Design review of an antibody Fv against a Roseivirga pacifica phage tail protein

The target was a phage tail protein from Roseivirga pacifica. Its site comprised a short helical stretch bearing acidic and hydrophobic side chains, an adjoining strand residue and nearby loops.

Target sequence: MEGTIGEMKVFAGSYAPKNWMICNGEYLKIEDNMALFSVIGTTYGGDGMRTFALPDMRGRTVIGAGRGPGLSDRKAGEKLGVESDWDNTGRAEAFNKEPIQVNVTTESNKMQPSLVANWIICVKGIYPVRDY

Starting Fv: VH: EVQLQESGPSLVKPSQTLSLTCSVTGDSITADSWSWIRKFPGNKLEYMGYISYKGETYYHPSLKSRISITRDTSKNQHYLQLSSVTTEDTATYYCANIVQGYWGEGTLVTVSA VL: DIVLTQSPATLSVTPGDSVSLSCRASQSVYKLLHWYQQKSHESPRLLIKYANMRHSGIPSRFSGSGSGTDFTLSINSVETEDFGMYFCQQLGTKPYTFGGGTKLEIK

Computed backbone of the complex, before any changes:
Amino acid sequence: MEGTIGEMKVFAGSYAPKNWMICNGEYLKIEDNMALFSVIGTTYGGDGMRTFALPDMRGRTVIGAGRGPGLSDRKAGEKLGVESDWDNTGRAEAFNKEPIQVNVTTESNKMQPSLVANWIICVKGIYPVRDY
Amino acid sequence: EVQLQESGPSLVKPSQTLSLTCSVTGDSITADSWSWIRKFPGNKLEYMGYISYKGETYYHPSLKSRISITRDTSKNQHYLQLSSVTTEDTATYYCANIVQGYWGEGTLVTVSA
Amino acid sequence: DIVLTQSPATLSVTPGDSVSLSCRASQSVYKLLHWYQQKSHESPRLLIKYANMRHSGIPSRFSGSGSGTDFTLSINSVETEDFGMYFCQQLGTKPYTFGGGTKLEIK
Repeated sequence: MEGTIGEMKVFAGSYAPKNWMICNGEYLKIEDNMALFSVIGTTYGGDGMRTFALPDMRGRTVIGAGRGPGLSDRKAGEKLGVESDWDNTGRAEAFNKEPIQVNVTTESNKMQPSLVANWIICVKGIYPVRDY
Repeated sequence: EVQLQESGPSLVKPSQTLSLTCSVTGDSITADSWSWIRKFPGNKLEYMGYISYKGETYYHPSLKSRISITRDTSKNQHYLQLSSVTTEDTATYYCANIVQGYWGEGTLVTVSA
Repeated sequence: DIVLTQSPATLSVTPGDSVSLSCRASQSVYKLLHWYQQKSHESPRLLIKYANMRHSGIPSRFSGSGSGTDFTLSINSVETEDFGMYFCQQLGTKPYTFGGGTKLEIK
């Protein structure tokens, strides 16, 4: 499967095709992966001297980097969100200023309905060139 | 701090074998690949070859018949051998880690009768 | 072998000037290009790696740009310690060849 180095996509197979790797946060040696390192650097981890990391997409979805109108500035490699949160699931009524609170802390799942597949990244292939 | 130091004879006669040692301190040579590079009179740099962290070698095609790069991991050293030298092999020889940007001080080797 | 052509061969400037040095490759080396400084009787010093990444400890007045075949090293406000030779090296295709150098000298 031919791709552009640094290209990420969803793949339904259980293992990455030749020249692709699962986005599992694995650390790679720079000297074995110089082309990929020149594209993604240490955006997702590593020391930048010997190693760098792949994105870790396990359990994660993607949002765009940058500042969208009326939105926070988001940097590439930033990890956000929580799988679950603790809330007080007693009564909370907009009109009732003092609901009877039993301080029951419950874990609630914050995930939307989702289907799990593998994210893969191209580690060998076409080098992304920039038009000037 | 990683340091590289070349050592060996500064004068070699034509047709002999040039032998140089690179001593590495501050890190293990099995963590990285290590290169040999030479600079001729007139400031021309030539990449000679490397030995990888796995012990695999690469040699410049023009030197392939006369170059050998080896290592001794217990001494944390790697070695250059260049056979059948001529006066055209007179140069300053460097060992280097080109990925991390470490270079030795260099050693001038003169090939002269 | 990939040939790296550096220009100009010599660049004479006054401290405080800003300069650009060119390195052109005979075929694409992507961004796999390093820039070095070498002063008389010293080892090469890595300045810029992978076309545009400043090496650790290198002053911010040094920057690199380019990809493919055309690369530029820029020095903003040259200082007296910056005079010397500058080389590019490609790591796109073995052997990892060097350019012929640019001499940066005081006017």

Binder residues carry the prefix HC (heavy chain) or LC (light chain), and residues without one belong to the target. Numbering runs sequentially along each chain and follows no antibody scheme. None of these binders was made or assayed, and all structures and outcomes were computed.

In the starting model, the HC faced the charged residues K29, E31, D32 and R50, while the LC lay against M34, A35, F37 and Y127. Each mutant was built on and compared with the template, meaning the best design up to that point.

1. HC S33N changed a CDR-H1 serine that hydrogen-bonded to E31 through both backbone and side chain. The variant showed a large loss in predicted affinity and was dropped. It could not be placed reliably on the target, possibly because asparagine is too long to reproduce the serine's close hydrogen-bond geometry.

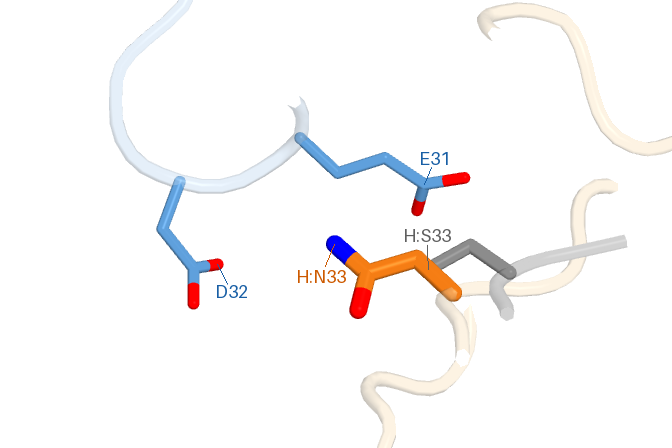
HC S33N beside target E31 and D32, with the old side chain gray, the new one orange and target residues blue. Only one of the repeated predictions is pictured each time, with dashes for its possible hydrogen bonds; the text goes by what most predictions agree on, which may be fewer bonds.

2. HC A31L enlarged a CDR-H1 alanine that rested on R50 and made a backbone hydrogen bond to K29. Predicted binding improved, and the mutant became the template. Leucine kept both contacts, and LC H55 gained one with M49. The larger side chain may have covered the aliphatic stem of R50 more fully.

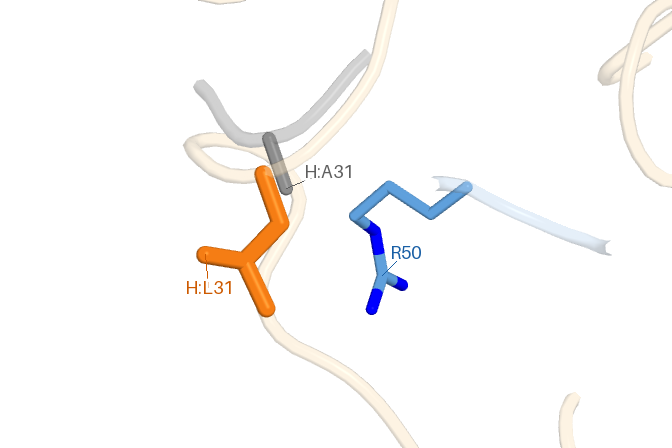
HC A31L beside target R50.

3. HC S33T/Q100W altered the serine bonded to E31 and a CDR-H3 glutamine lying against M49. There was reason to expect much weaker binding, so the template stood. Threonine preserved the bonds to E31, while tryptophan touched M49 and R50 and hydrogen-bonded to the M49 backbone. LC H55 lost M49, but these contacts hardly explain so large a setback.

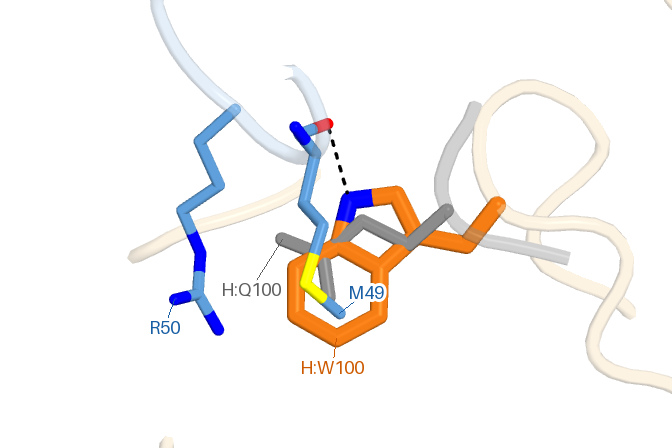
HC Q100W with target M49 and R50.

4. HC D27P/D32G with LC Y50F replaced two CDR-H1 aspartates salt-bridged to R50 and a CDR-L2 tyrosine touching I30, M34, F37 and S38. Predicted affinity was about level, and the template was kept. Phenylalanine held the tyrosine's contacts, suggesting that the ring mattered more than the hydroxyl. Proline made no lasting contact, glycine only grazed E31, and HC L31 lost its bond to K29. Relief of repulsion between HC D32 and E31 may have offset the missing salt bridges.

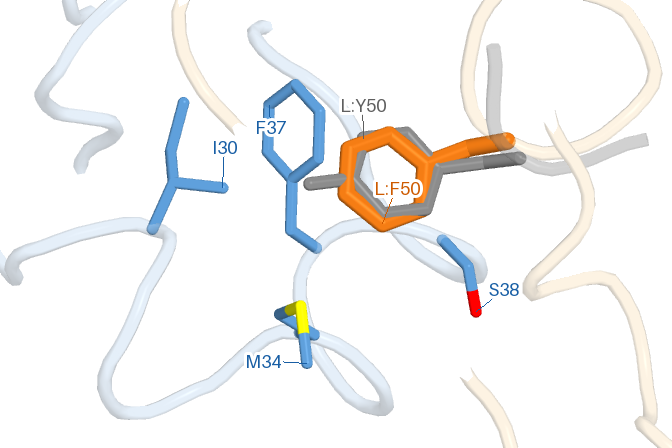
LC Y50F among target I30, M34, F37 and S38.

5. LC L32Y/L91V changed two leucines that met M34, one in CDR-L1 that also touched A35 and one in CDR-L3. Modelled binding was severely impaired, and neither mutation was kept. No dependable arrangement of the complex emerged. Tyrosine may have crowded the helix, although this mutant did not separate the two changes.

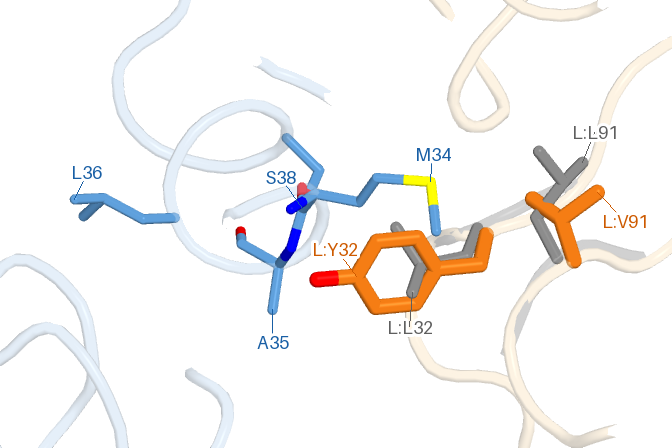
LC L32Y/L91V laid onto the template's pose, near target M34, A35, L36 and S38.

6. HC Y53Q with LC L91I replaced a CDR-H2 tyrosine that lay across K29, E31 and D32, hydrogen-bonding to the last, and a leucine touching M34. Binding was expected to be far weaker, and the mutant was set aside. Its position on the target was uncertain. Glutamine lacks the ring's broad packing surface, a plausible cost, but isoleucine's different branching could also have contributed.

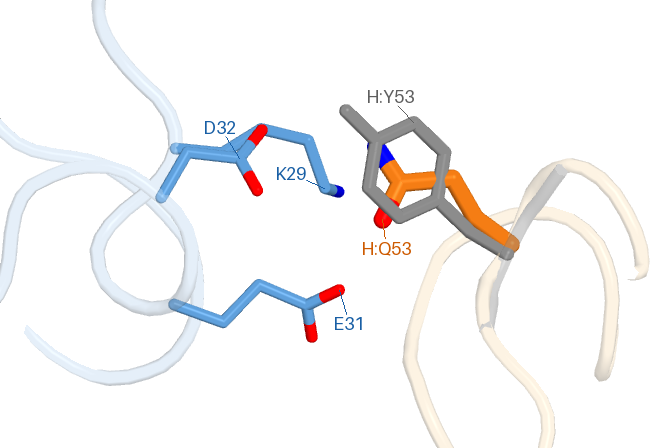
HC Y53Q superimposed on the template's pose, with target K29, E31 and D32.

7. HC D32T with LC Y50E/Y96H changed an aspartate paired with R50, the tyrosine covering I30, M34, F37 and S38, and a CDR-L3 tyrosine that brushed M34. The result was a steep loss of predicted affinity, leaving the template in place. No trustworthy pose was obtained. A carboxylate would probably be costly to bury on that largely hydrophobic patch, though its share of the loss was not isolated.

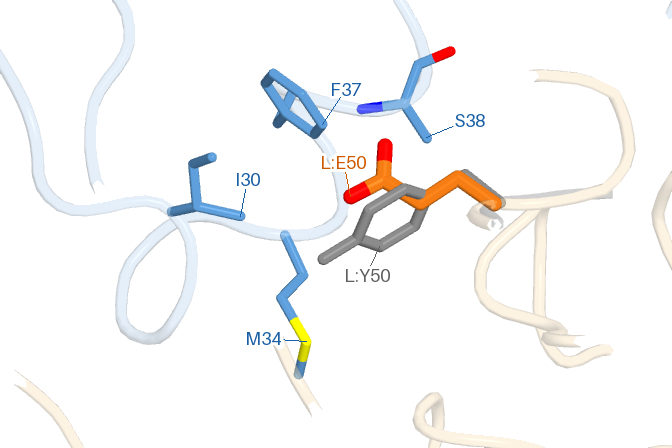
LC Y50E laid onto the template's pose, among target I30, M34, F37 and S38.

8. HC Y53F with LC Y50W removed the hydroxyl from the tyrosine bonded to target D32 and enlarged the ring over M34 and F37. Computed binding was much worse, and the pair was discarded. The model gave no reliable contacts. A lost hydrogen bond, an ill-fitting indole or both could have been responsible, and keeping both positions aromatic was not enough.

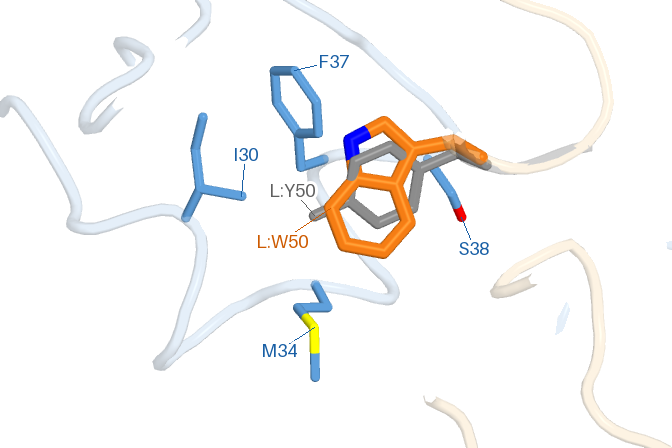
LC Y50W superimposed on the template's pose, with target I30, M34, F37 and S38.

9. HC W34Q/Q100L replaced a CDR-H1 tryptophan with no persistent target contact and the glutamine against M49. The prediction pointed to stronger binding, and both mutations joined HC A31L in the template. Leucine reached R50 as well as M49, while HC Q34 stayed off the target. HC V99 lost a contact with I30, and LC H55 lost M49. A medium-sized aliphatic group plausibly suited the methionine and the arginine stem, but an indirect effect of HC W34Q could not be excluded.

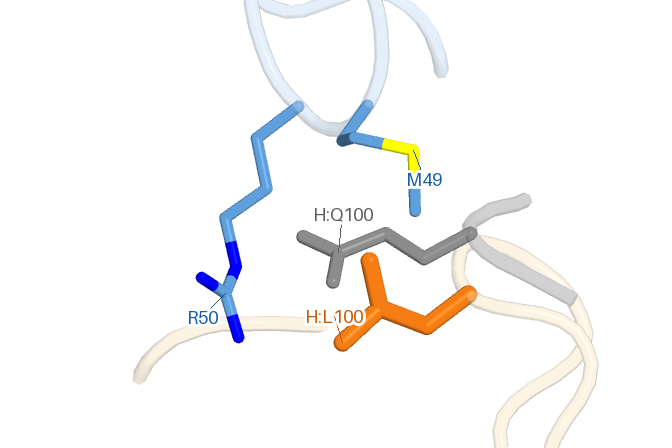
HC Q100L with target M49 and R50.

10. HC S33I with LC L32Q/L91V changed the serine bonded to E31 and both leucines on M34. Predicted affinity fell sharply, and nothing was carried forward. The complex could not be modelled with confidence. Isoleucine has no hydroxyl to offer E31, and glutamine would put a polar amide against M34, so both regions may have suffered.

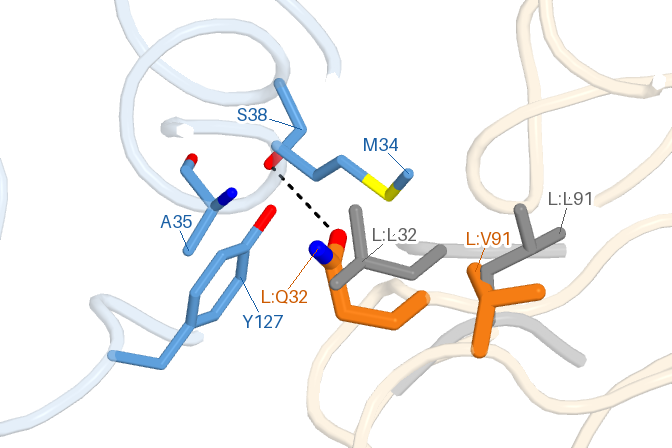
LC L32Q/L91V near target M34, A35, S38 and Y127.

11. LC K49Y/L91D replaced a framework lysine hydrogen-bonded to the G48 backbone and the CDR-L3 leucine on M34. Binding was predicted to be badly impaired, so the template stayed. Tyrosine lay against M49 without the G48 bond, and aspartate remained against M34. LC L32 gained S38, but LC Y50 lost M34 and LC M53 lost F37. The missing bond and a charge in a hydrophobic cluster were both likely costs.

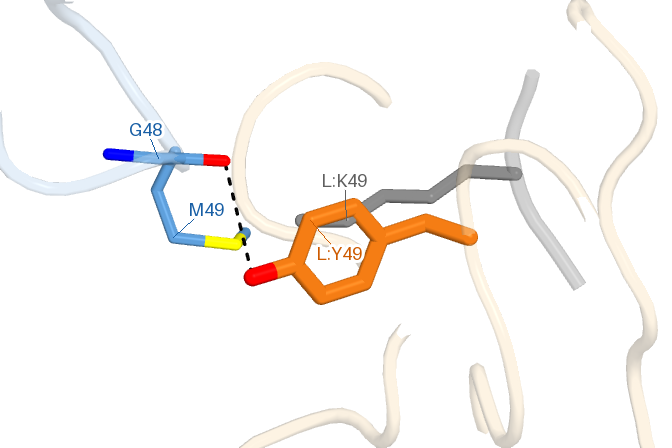
LC K49Y beside target G48 and M49.

12. HC D32G with LC L32Y/Y50T altered an aspartate bridged to R50, a leucine on M34 and the tyrosine over I30, M34 and F37. There was reason to expect far weaker binding, and the mutant was dropped. No convincing pose was found. Since HC D32G had been tolerated in mutant 4, suspicion fell mainly on the LC changes, which added bulk at one position and removed a ring at the other.

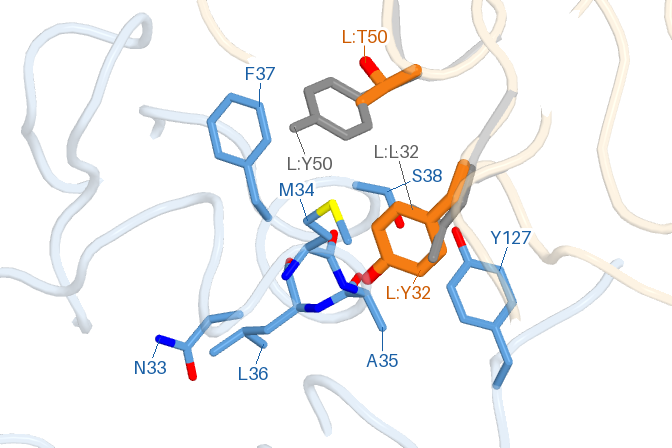
LC L32Y/Y50T laid onto the template's pose, near target M34, A35, F37, S38 and Y127.

13. HC D27Y/Y53R replaced the other aspartate bridged to R50 and the tyrosine spanning K29, E31 and D32. The variant lost predicted affinity and was not kept. Arginine still touched K29 and formed salt bridges with E31 and D32, while LC H55 regained M49. However, HC Y27 scarcely reached R50, and HC L31 lost its bond to K29. The new charge pairs apparently did not repay what was given up.

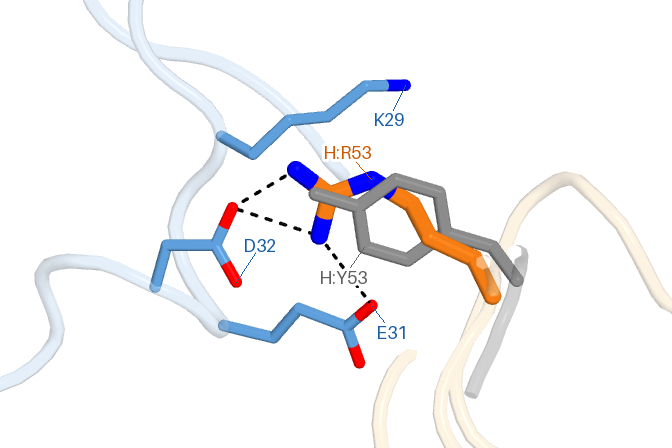
HC Y53R with target K29, E31 and D32.

14. LC Y30H/K49R/L91V changed a CDR-L1 tyrosine on Y127, the lysine bonded to G48 and the CDR-L3 leucine on M34. Modelled binding improved, and all three entered the template. Each new residue kept its predecessor's contact, and LC H55 returned to M49. Arginine may have offered the G48 backbone better hydrogen-bond geometry, but no single mutation could be credited. The presence of LC L91V here suggested that its companions drove the losses in mutants 5 and 10.

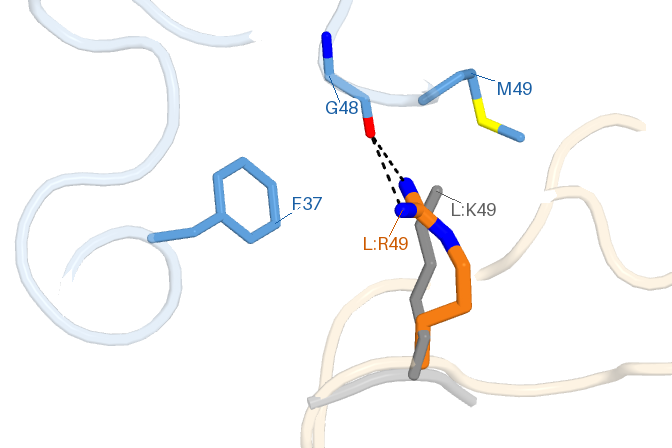
LC K49R near target F37, G48 and M49.

15. LC Y50R/Y96P replaced the tyrosine over I30, M34 and F37 and the one at the edge of M34. Binding was expected to be much weaker, and the template was retained. Arginine kept I30 and hydrogen-bonded to the G48 and M49 backbone, but left M34 and F37. Proline had no stable contact. LC R49 lost G48, LC M53 lost F37 and LC V91 lost M34. The new arginine may have displaced its neighbor while uncovering the hydrophobic patch, and proline may have distorted CDR-L3.

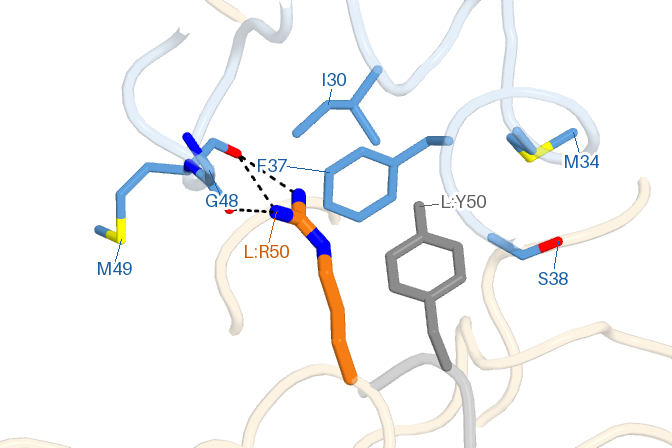
LC Y50R among target I30, M34, F37, S38, G48 and M49.

The best design was mutant 14, carrying HC A31L/W34Q/Q100L and LC Y30H/K49R/L91V. It was predicted to bind far better than the starting Fv, with a confidently modelled interface.

Final Fv: VH: EVQLQESGPSLVKPSQTLSLTCSVTGDSITLDSQSWIRKFPGNKLEYMGYISYKGETYYHPSLKSRISITRDTSKNQHYLQLSSVTTEDTATYYCANIVLGYWGEGTLVTVSA VL: DIVLTQSPATLSVTPGDSVSLSCRASQSVHKLLHWYQQKSHESPRLLIRYANMRHSGIPSRFSGSGSGTDFTLSINSVETEDFGMYFCQQVGTKPYTFGGGTKLEIK

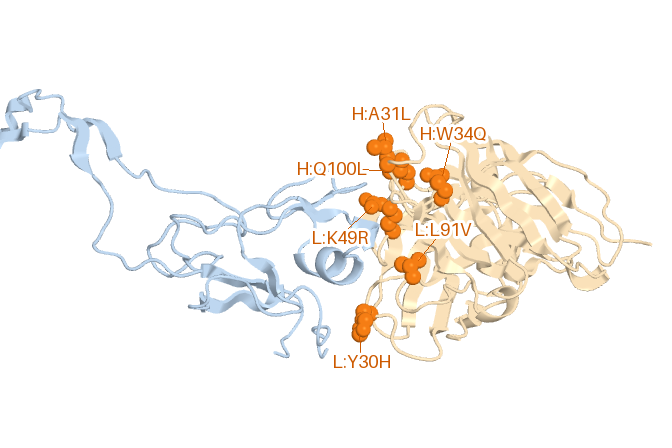
The final complex, with the target pale blue, the binder pale orange and side chains that differ from the start as orange spheres.

On the charged side of this target, the predictions favored serine at HC 33 for hydrogen bonding to E31, and tyrosine at HC 53 across K29, E31 and D32. They also favored leucine at HC 31 against R50, the only gain traced to a single mutation, and leucine at HC 100 over M49 and R50, which arrived with HC W34Q. HC D27 and HC D32 paired with R50 but appeared replaceable in one combination.

Around M34 and F37, the predictions favored a tyrosine or phenylalanine ring at LC 50, supported by leucine at LC 32 and valine or leucine at LC 91. Lysine or arginine at LC 49 suited the G48 backbone, and tyrosine or histidine at LC 30 suited Y127. They argued against enlarging HC S33, replacing HC Y53 or LC L32, putting charge at LC 50 or LC 91, and placing tryptophan at LC 50 or HC 100. Apart from HC S33N, those cautions rested on combined mutations.